# Antibody variants against a Flammeovirga DUF1844 protein

The target is a DUF1844 domain-containing protein from Flammeovirga, and the sequence shown may be one domain of it.

Target: MDENMIAMQFANAINTTEDENQIAAMMQSAFAMLQGMNLPEENVKGIASKVAEFLVTVEVEEGSQPEKNKAKAVETLKLLIGA

Starting antibody Fv: VH: QVQLVQSGAEVKKPGSSVKVSCKASGGRIRKLIIGWVRQAPGQGLEWVGSVAPEYDILNYARKFQGRVTITADKSSNIAYMELTSLRFEDTAVYYCARLEPIRDRRDPSRIYLVLDVWGQGTTVTVSS VL: QSALTQPPSASGSPGQSVTISCTGTYNDGNDRELVSWYQQHAGKVPKLMIFEDDERPSGVPDRFSGSKSGNTASLTVSGLQAEDEADYYCSSDVRLFKPLVFGGGTKLTVL

Modelled complex:
Amino acid sequence: MDENMIAMQFANAINTTEDENQIAAMMQSAFAMLQGMNLPEENVKGIASKVAEFLVTVEVEEGSQPEKNKAKAVETLKLLIGA
Amino acid sequence: QVQLVQSGAEVKKPGSSVKVSCKASGGRIRKLIIGWVRQAPGQGLEWVGSVAPEYDILNYARKFQGRVTITADKSSNIAYMELTSLRFEDTAVYYCARLEPIRDRRDPSRIYLVLDVWGQGTTVTVSS
Amino acid sequence: QSALTQPPSASGSPGQSVTISCTGTYNDGNDRELVSWYQQHAGKVPKLMIFEDDERPSGVPDRFSGSKSGNTASLTVSGLQAEDEADYYCSSDVRLFKPLVFGGGTKLTVL
Repeated sequence: MDENMIAMQFANAINTTEDENQIAAMMQSAFAMLQGMNLPEENVKGIASKVAEFLVTVEVEEGSQPEKNKAKAVETLKLLIGA
Repeated sequence: QVQLVQSGAEVKKPGSSVKVSCKASGGRIRKLIIGWVRQAPGQGLEWVGSVAPEYDILNYARKFQGRVTITADKSSNIAYMELTSLRFEDTAVYYCARLEPIRDRRDPSRIYLVLDVWGQGTTVTVSS
Repeated sequence: QSALTQPPSASGSPGQSVTISCTGTYNDGNDRELVSWYQQHAGKVPKLMIFEDDERPSGVPDRFSGSKSGNTASLTVSGLQAEDEADYYCSSDVRLFKPLVFGGGTKLTVL
């Protein structure tokens, strides 16, 4: 799974997921798969950083479930980066 | 159109602190990404750090970690950069600037940022 | 970390073309790096001149052009004018989670 596929997958999930904790779980699973591929930690963090940067640009309606999903997704990626 | 207006010049003693303000107009700071760049006399541009206030994303240059704090007050629409334990070499003009996200035209899932709107700069002089 | 190397100075006569280089190692673990260029007149704030290696913001004259080959980016100023006398800085991609890298700057003198 490459960073483009991950970014697009989670942009879609932001708009479709009913529970923001499900997005956090999906992200943890995706990045655990990358770690299982023996990528250096800095490369995994680099992928997480670029996905977070992309998701920050995803437009969402204020007060909506997609807004909650986006906030949770970005929060989860920050933890994975160590930021 | 976004404009950034900074606080006035400061003269400080070594070991003290400075807090520079950057007021945004024409946009909400919550939705902006604010970077800080300094320039010592006769020297080049140097990155200090940035904040994306909506998600509390912070980025500090390694040189300044432990001495710099960058914040944003969403209610006043002001970003701040505080630098502590000032040294003579911290004498510089400190700029705030908007980091505008651009989608890479060859790979739209990638983002990069540019410094497209700059504040007027704040001169900080550290002298005894 | 990464360093971007620029010549400290460049010069040309009015009407000539001048090229400023920016060569660097970028250490983010990814395979693509975009370069931006900033112009700064003495005593003024910097101004974005080129982004995405070769794109001009609105209002920047087309005599300013950018290119990149390998790990070297270039800013070319054609039809050199007195007002082009300034300092020019390249920069790496600005990232939310990693520090920005600026080149050391090039002072362009119009003779």

The site is mostly helical. It mixes charged residues (E3, K50, E53, E67, K70, K78) with nonpolar ones (A52, F54, V56, A71, V74, I81) and includes N4, T57 and the loop residue E62.

All complexes described here are computer models, and all outcomes are predictions rather than measurements. Antibody residues are labeled heavy or light and numbered sequentially along each chain; unlabeled residues belong to the target. Each variant is built on and compared with the reference, the best design so far.

## 1. Heavy I57M and light L96I

Heavy I57 in CDR-H2 rests against K78, while light L96 in CDR-L3 lies against E53 and hydrogen-bonds to it through the backbone. The variant is far inferior by the score and has no reliable pose. Both changes keep hydrophobicity but alter branching, so shape may matter, although their effects cannot be separated.

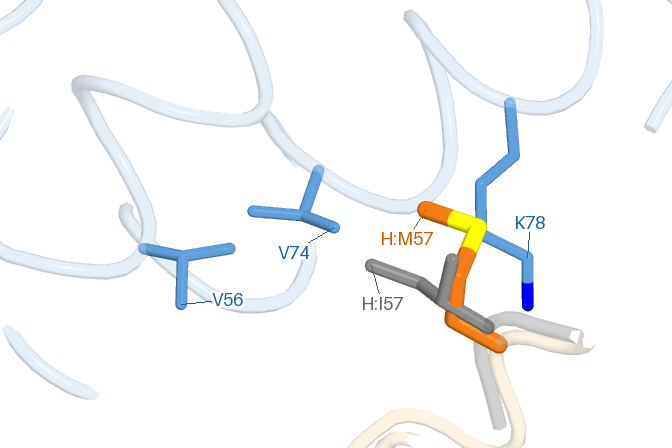
Heavy I57M on the earlier pose near V56, V74 and K78, with the old side chain gray, the new one orange and target residues blue. Only one of the repeated predictions is pictured each time, with dashes for its possible hydrogen bonds; the text goes by what most predictions agree on, which may be fewer bonds.

## 2. Heavy E100A

Heavy E100 in CDR-H3 has no stable contact with the target. By the score, the variant is superior, and it becomes the reference. Alanine makes no contact either, so any explanation is indirect: removing the charge may help the loop settle or reduce repulsion from acidic target residues.

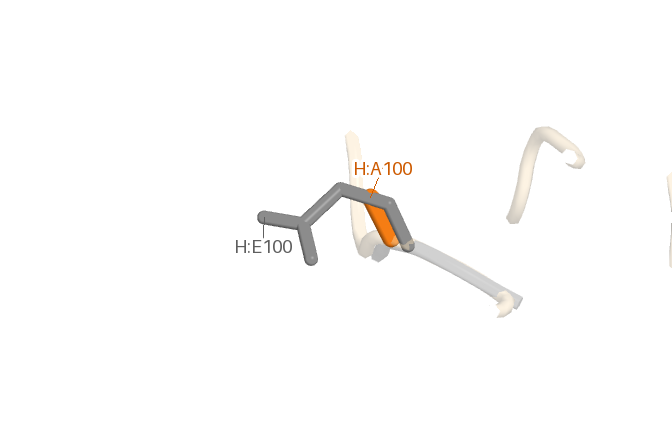
Heavy E100A, with no target residue close enough to draw.

## 3. Heavy R30K

Heavy R30 in CDR-H1 forms salt bridges with E62 and E67. The variant scores about level with the reference, which stays. Lysine only grazes E62, suggesting that a positive charge suffices or that these bridges contribute little.

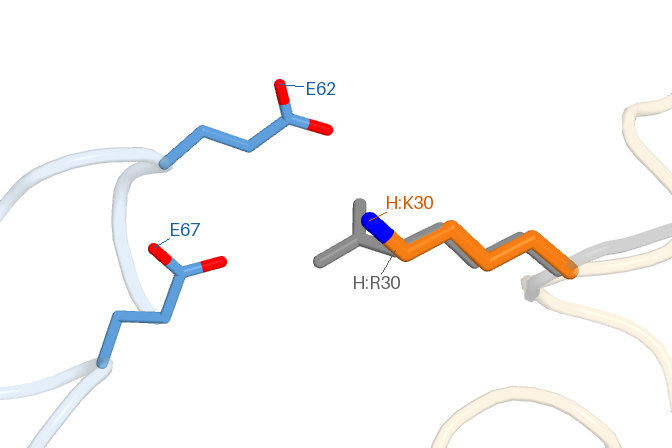
Heavy R30K with E62 and E67.

## 4. Light N30R

Light N30 in CDR-L1 makes no lasting target contact. The score is essentially unchanged, and the change is not kept. Arginine brushes K50, and light R95 gains packing on K50, but neither contact brings an evident benefit.

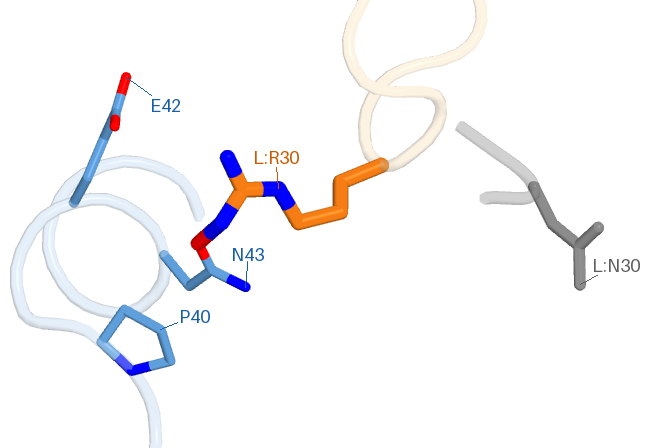
Light N30R on the new pose near P40, E42 and N43.

## 5. Light F97L

Light F97 in CDR-L3 packs against S49, A52, E53, K78, I81 and A83. With leucine, the design is far inferior by the score, and its placement is uncertain. A smaller aliphatic side chain probably cannot cover the surface that the flat ring spans.

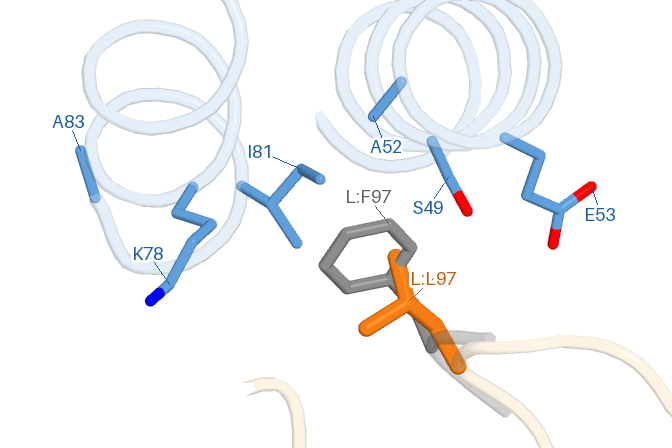
Light F97L with S49, A52, E53, K78, I81 and A83.

## 6. Light N30R and light P57A

Neither light N30 nor light P57, in CDR-L2, steadily touches the target. The pair is comparable to the reference by the score and is set aside. Arginine now skims N43 and alanine contacts nothing, consistent with both lying outside the core interface.

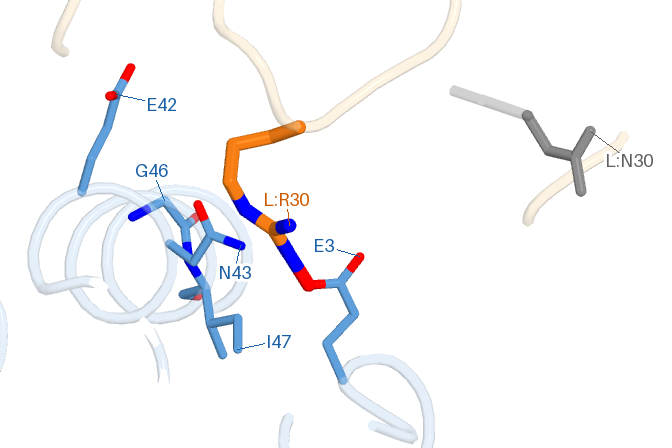
Light N30R on the new pose near E3, N43 and I47.

## 7. Light L96F and light F97R

Light L96 holds E53, and light F97 covers the patch around A52 and I81. The score marks this variant as far inferior, and no dependable pose emerges. Placing a charge on that patch near K78 is a plausible cause, but light L96F may also contribute.

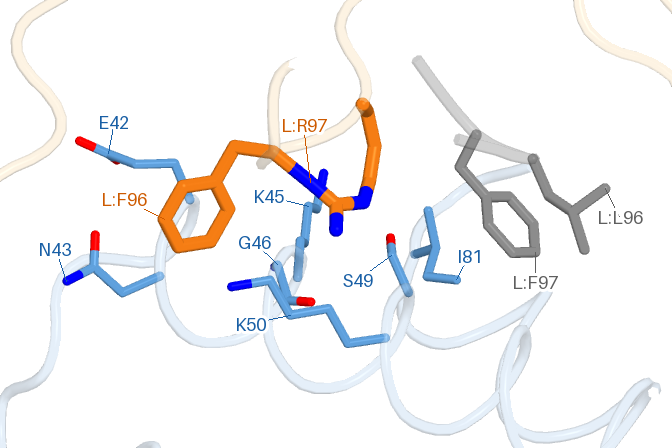
Light F97R and L96F on the earlier pose near S49, K50 and I81.

## 8. Heavy Y55A and light D31Q

Heavy Y55 in CDR-H2 packs on V56, K70, A71 and V74, with a hydrogen bond to K70 and a backbone one to K78. Light D31 in CDR-L1 forms a salt bridge with K50. The combination is inferior by the score.

Alanine barely reaches V56, V74 and K78, while glutamine packs on K50 without pairing charges. Heavy E54 gains a bridge to K70, and heavy R30 loses its bridge to E62. Lost ring packing and lost charge pairing could each explain the decline.

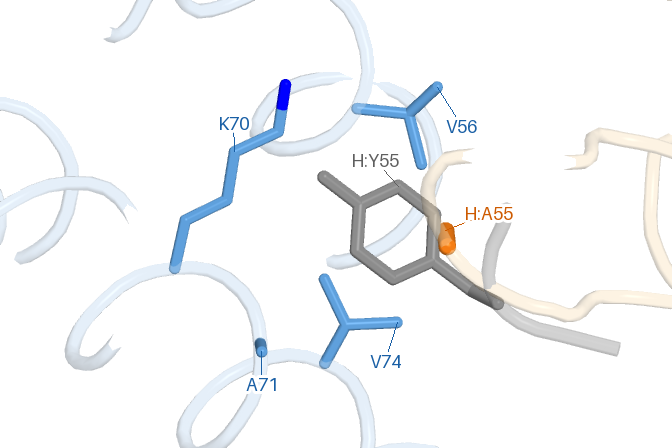
Heavy Y55A with V56, K70, A71 and V74.

## 9. Heavy D107E and light L96F

Heavy D107 in CDR-H3 hydrogen-bonds to N4 near the like-charged E3, and light L96 sits on E53. Together the changes prove inferior by the score.

The longer glutamate gives up the hydrogen bond and only brushes N4. Phenylalanine keeps the E53 contacts and adds V56, but light F97 loses K78. Either change may be responsible. Since light L96F permits a pose here, light F97R is the likelier disruptor in variant 7.

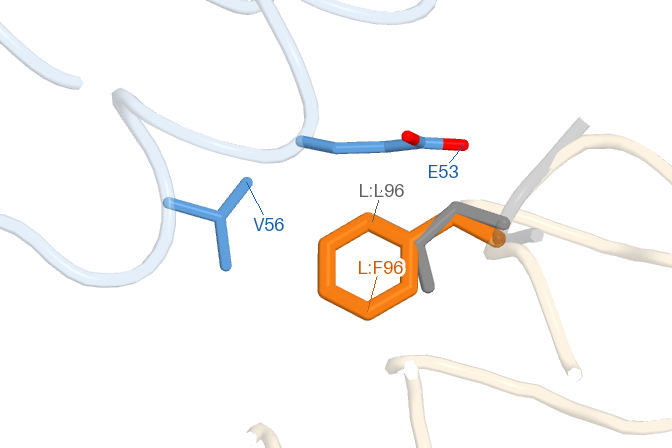
Light L96F with E53 and V56.

## 10. Heavy R103L

Heavy R103 in CDR-H3 packs on F54 and hydrogen-bonds to T57 in the starting design, but only grazes F54 in the reference. Leucine is far inferior by the score, leaving no trustworthy pose. So faint a contact does not explain this; arginine may support the loop's shape or the overall charge balance.

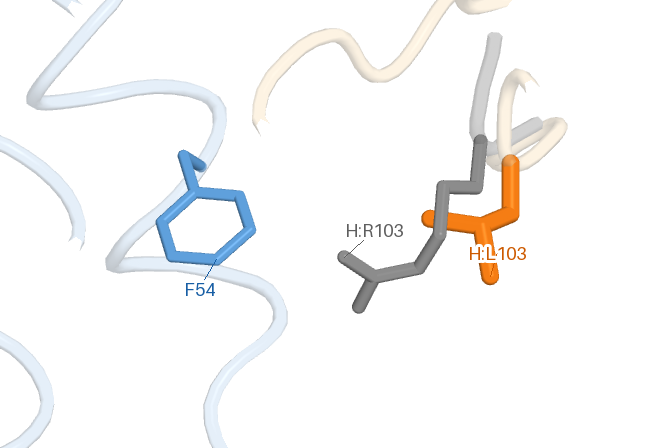
Heavy R103L on the earlier pose near F54.

## 11. Heavy P101Q

Heavy P101 in CDR-H3 lies against T57. By the score, the variant is inferior. Glutamine makes only glancing contact with V56 and T57, and proline's compact ring probably offers both closer packing and a stiffer loop.

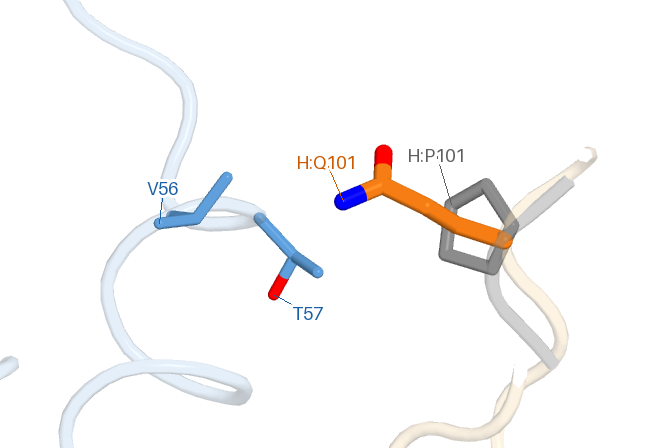
Heavy P101Q with V56 and T57.

## 12. Heavy K31Y

Heavy K31 in CDR-H1 just reaches E62. The variant is far inferior by the score and cannot be placed reliably. The old contact alone hardly accounts for this, though tyrosine may crowd the site or remove a useful positive charge near E62 and E67.

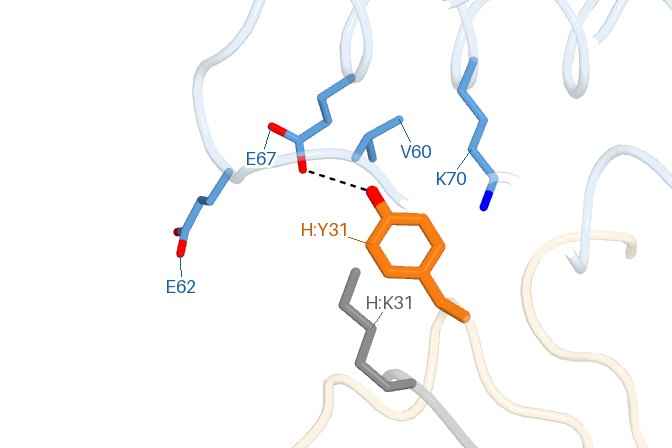
Heavy K31Y with V60, E62, E67 and K70.

## 13. Light N30I

Light N30 has no regular partner on the target. The score barely distinguishes the variant from the reference, which is retained. Isoleucine packs on G46, but this peripheral contact apparently adds little.

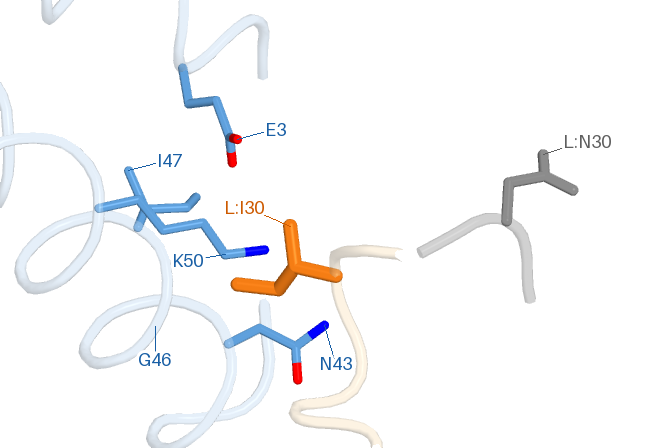
Light N30I on the new pose near N43, G46 and K50.

## 14. Heavy L113Y and light N30R

Neither heavy L113 in CDR-H3 nor light N30 holds a steady target contact. The variant is superior by the score, and both changes enter the reference.

Tyrosine lightly touches E53 and V56, while arginine lies near the like-charged K50. Light N30R alone is neutral in variant 4, which points to the tyrosine, by itself or in concert with the arginine. Its larger ring may fill space at the interface or brace CDR-H3.

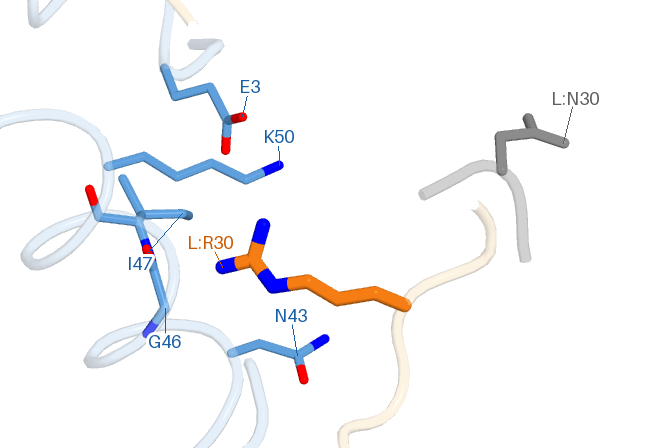
Light N30R on the new pose near E3, I47 and K50.

## 15. Light P57A

Light P57 remains out of contact with the target. The variant is on a par by the score and is not adopted. Alanine also touches nothing, in keeping with the tolerance seen in variant 6.

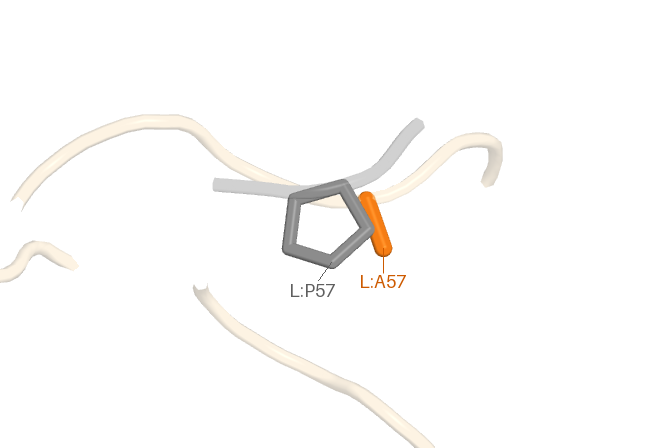
Light P57A, with no target residue within drawing range.

## 16. Heavy Y55I

Heavy Y55 packs on V56, K70, A71 and V74 and hydrogen-bonds to K70 and K78. The score rates isoleucine far inferior, and no convincing pose is found. Hydrophobicity alone seems insufficient. Alanine retains a pose in variant 8, albeit in another background, so isoleucine's branched shape may add a misfit to the loss of the ring and hydroxyl.

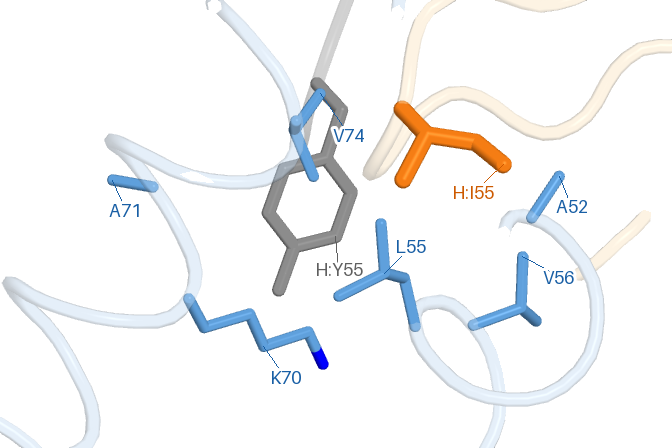
Heavy Y55I with V56, K70, A71 and V74.

## 17. Light L100A

Light L100 in CDR-L3 makes no persistent target contact. Alanine is superior by the score and is carried forward. It forms no contact either, so the interface does not explain the gain; a smaller side chain may let the loop sit more favorably.

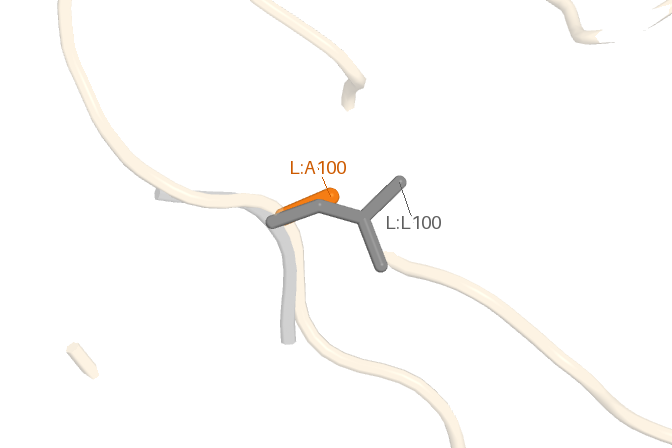
Light L100A, with no target residue near enough to show.

## The resulting design and the target's preferences

Variant 17 is the best overall, combining heavy E100A and L113Y with light N30R and L100A. It is far superior to the start by the score, and its interface is modeled with confidence. In this model, heavy R28 bridges to E62 and light R30 bridges to E3.

Final design: VH: QVQLVQSGAEVKKPGSSVKVSCKASGGRIRKLIIGWVRQAPGQGLEWVGSVAPEYDILNYARKFQGRVTITADKSSNIAYMELTSLRFEDTAVYYCARLAPIRDRRDPSRIYYVLDVWGQGTTVTVSS VL: QSALTQPPSASGSPGQSVTISCTGTYNDGRDRELVSWYQQHAGKVPKLMIFEDDERPSGVPDRFSGSKSGNTASLTVSGLQAEDEADYYCSSDVRLFKPAVFGGGTKLTVL

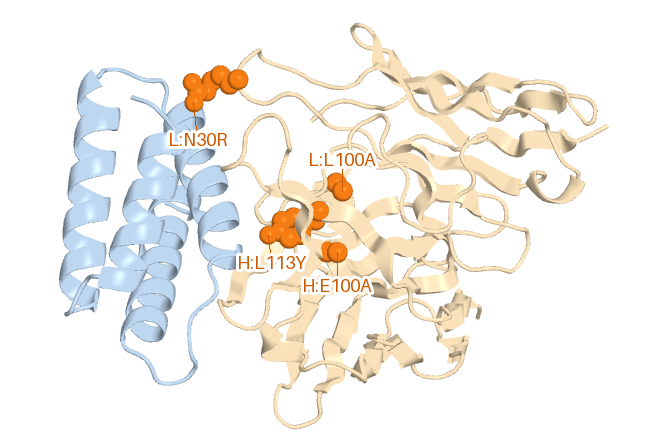
The final complex, with the target pale blue, the binder pale orange and side chains that differ from the start as orange spheres.

The predictions favor two aromatic anchors: heavy Y55 on V56, K70, A71 and V74, and light F97 on S49, A52, E53, K78 and I81. Around them, light R95 pairs with E53, light L96 and heavy I111 pack against it, and heavy I57 rests on K78. Heavy D107 and S109 supply short hydrogen-bonding side chains for N4, while basic CDR-H1 residues face E62 and E67, with lysine tolerated at heavy 30.

They disfavor aliphatic replacements for either anchor, as well as heavy K31Y, P101Q and R103L, even though those three positions touch the target only modestly. The predicted gains come from loop positions that begin without steady contacts: alanine at heavy 100 and light 100, and tyrosine at heavy 113 alongside light R30.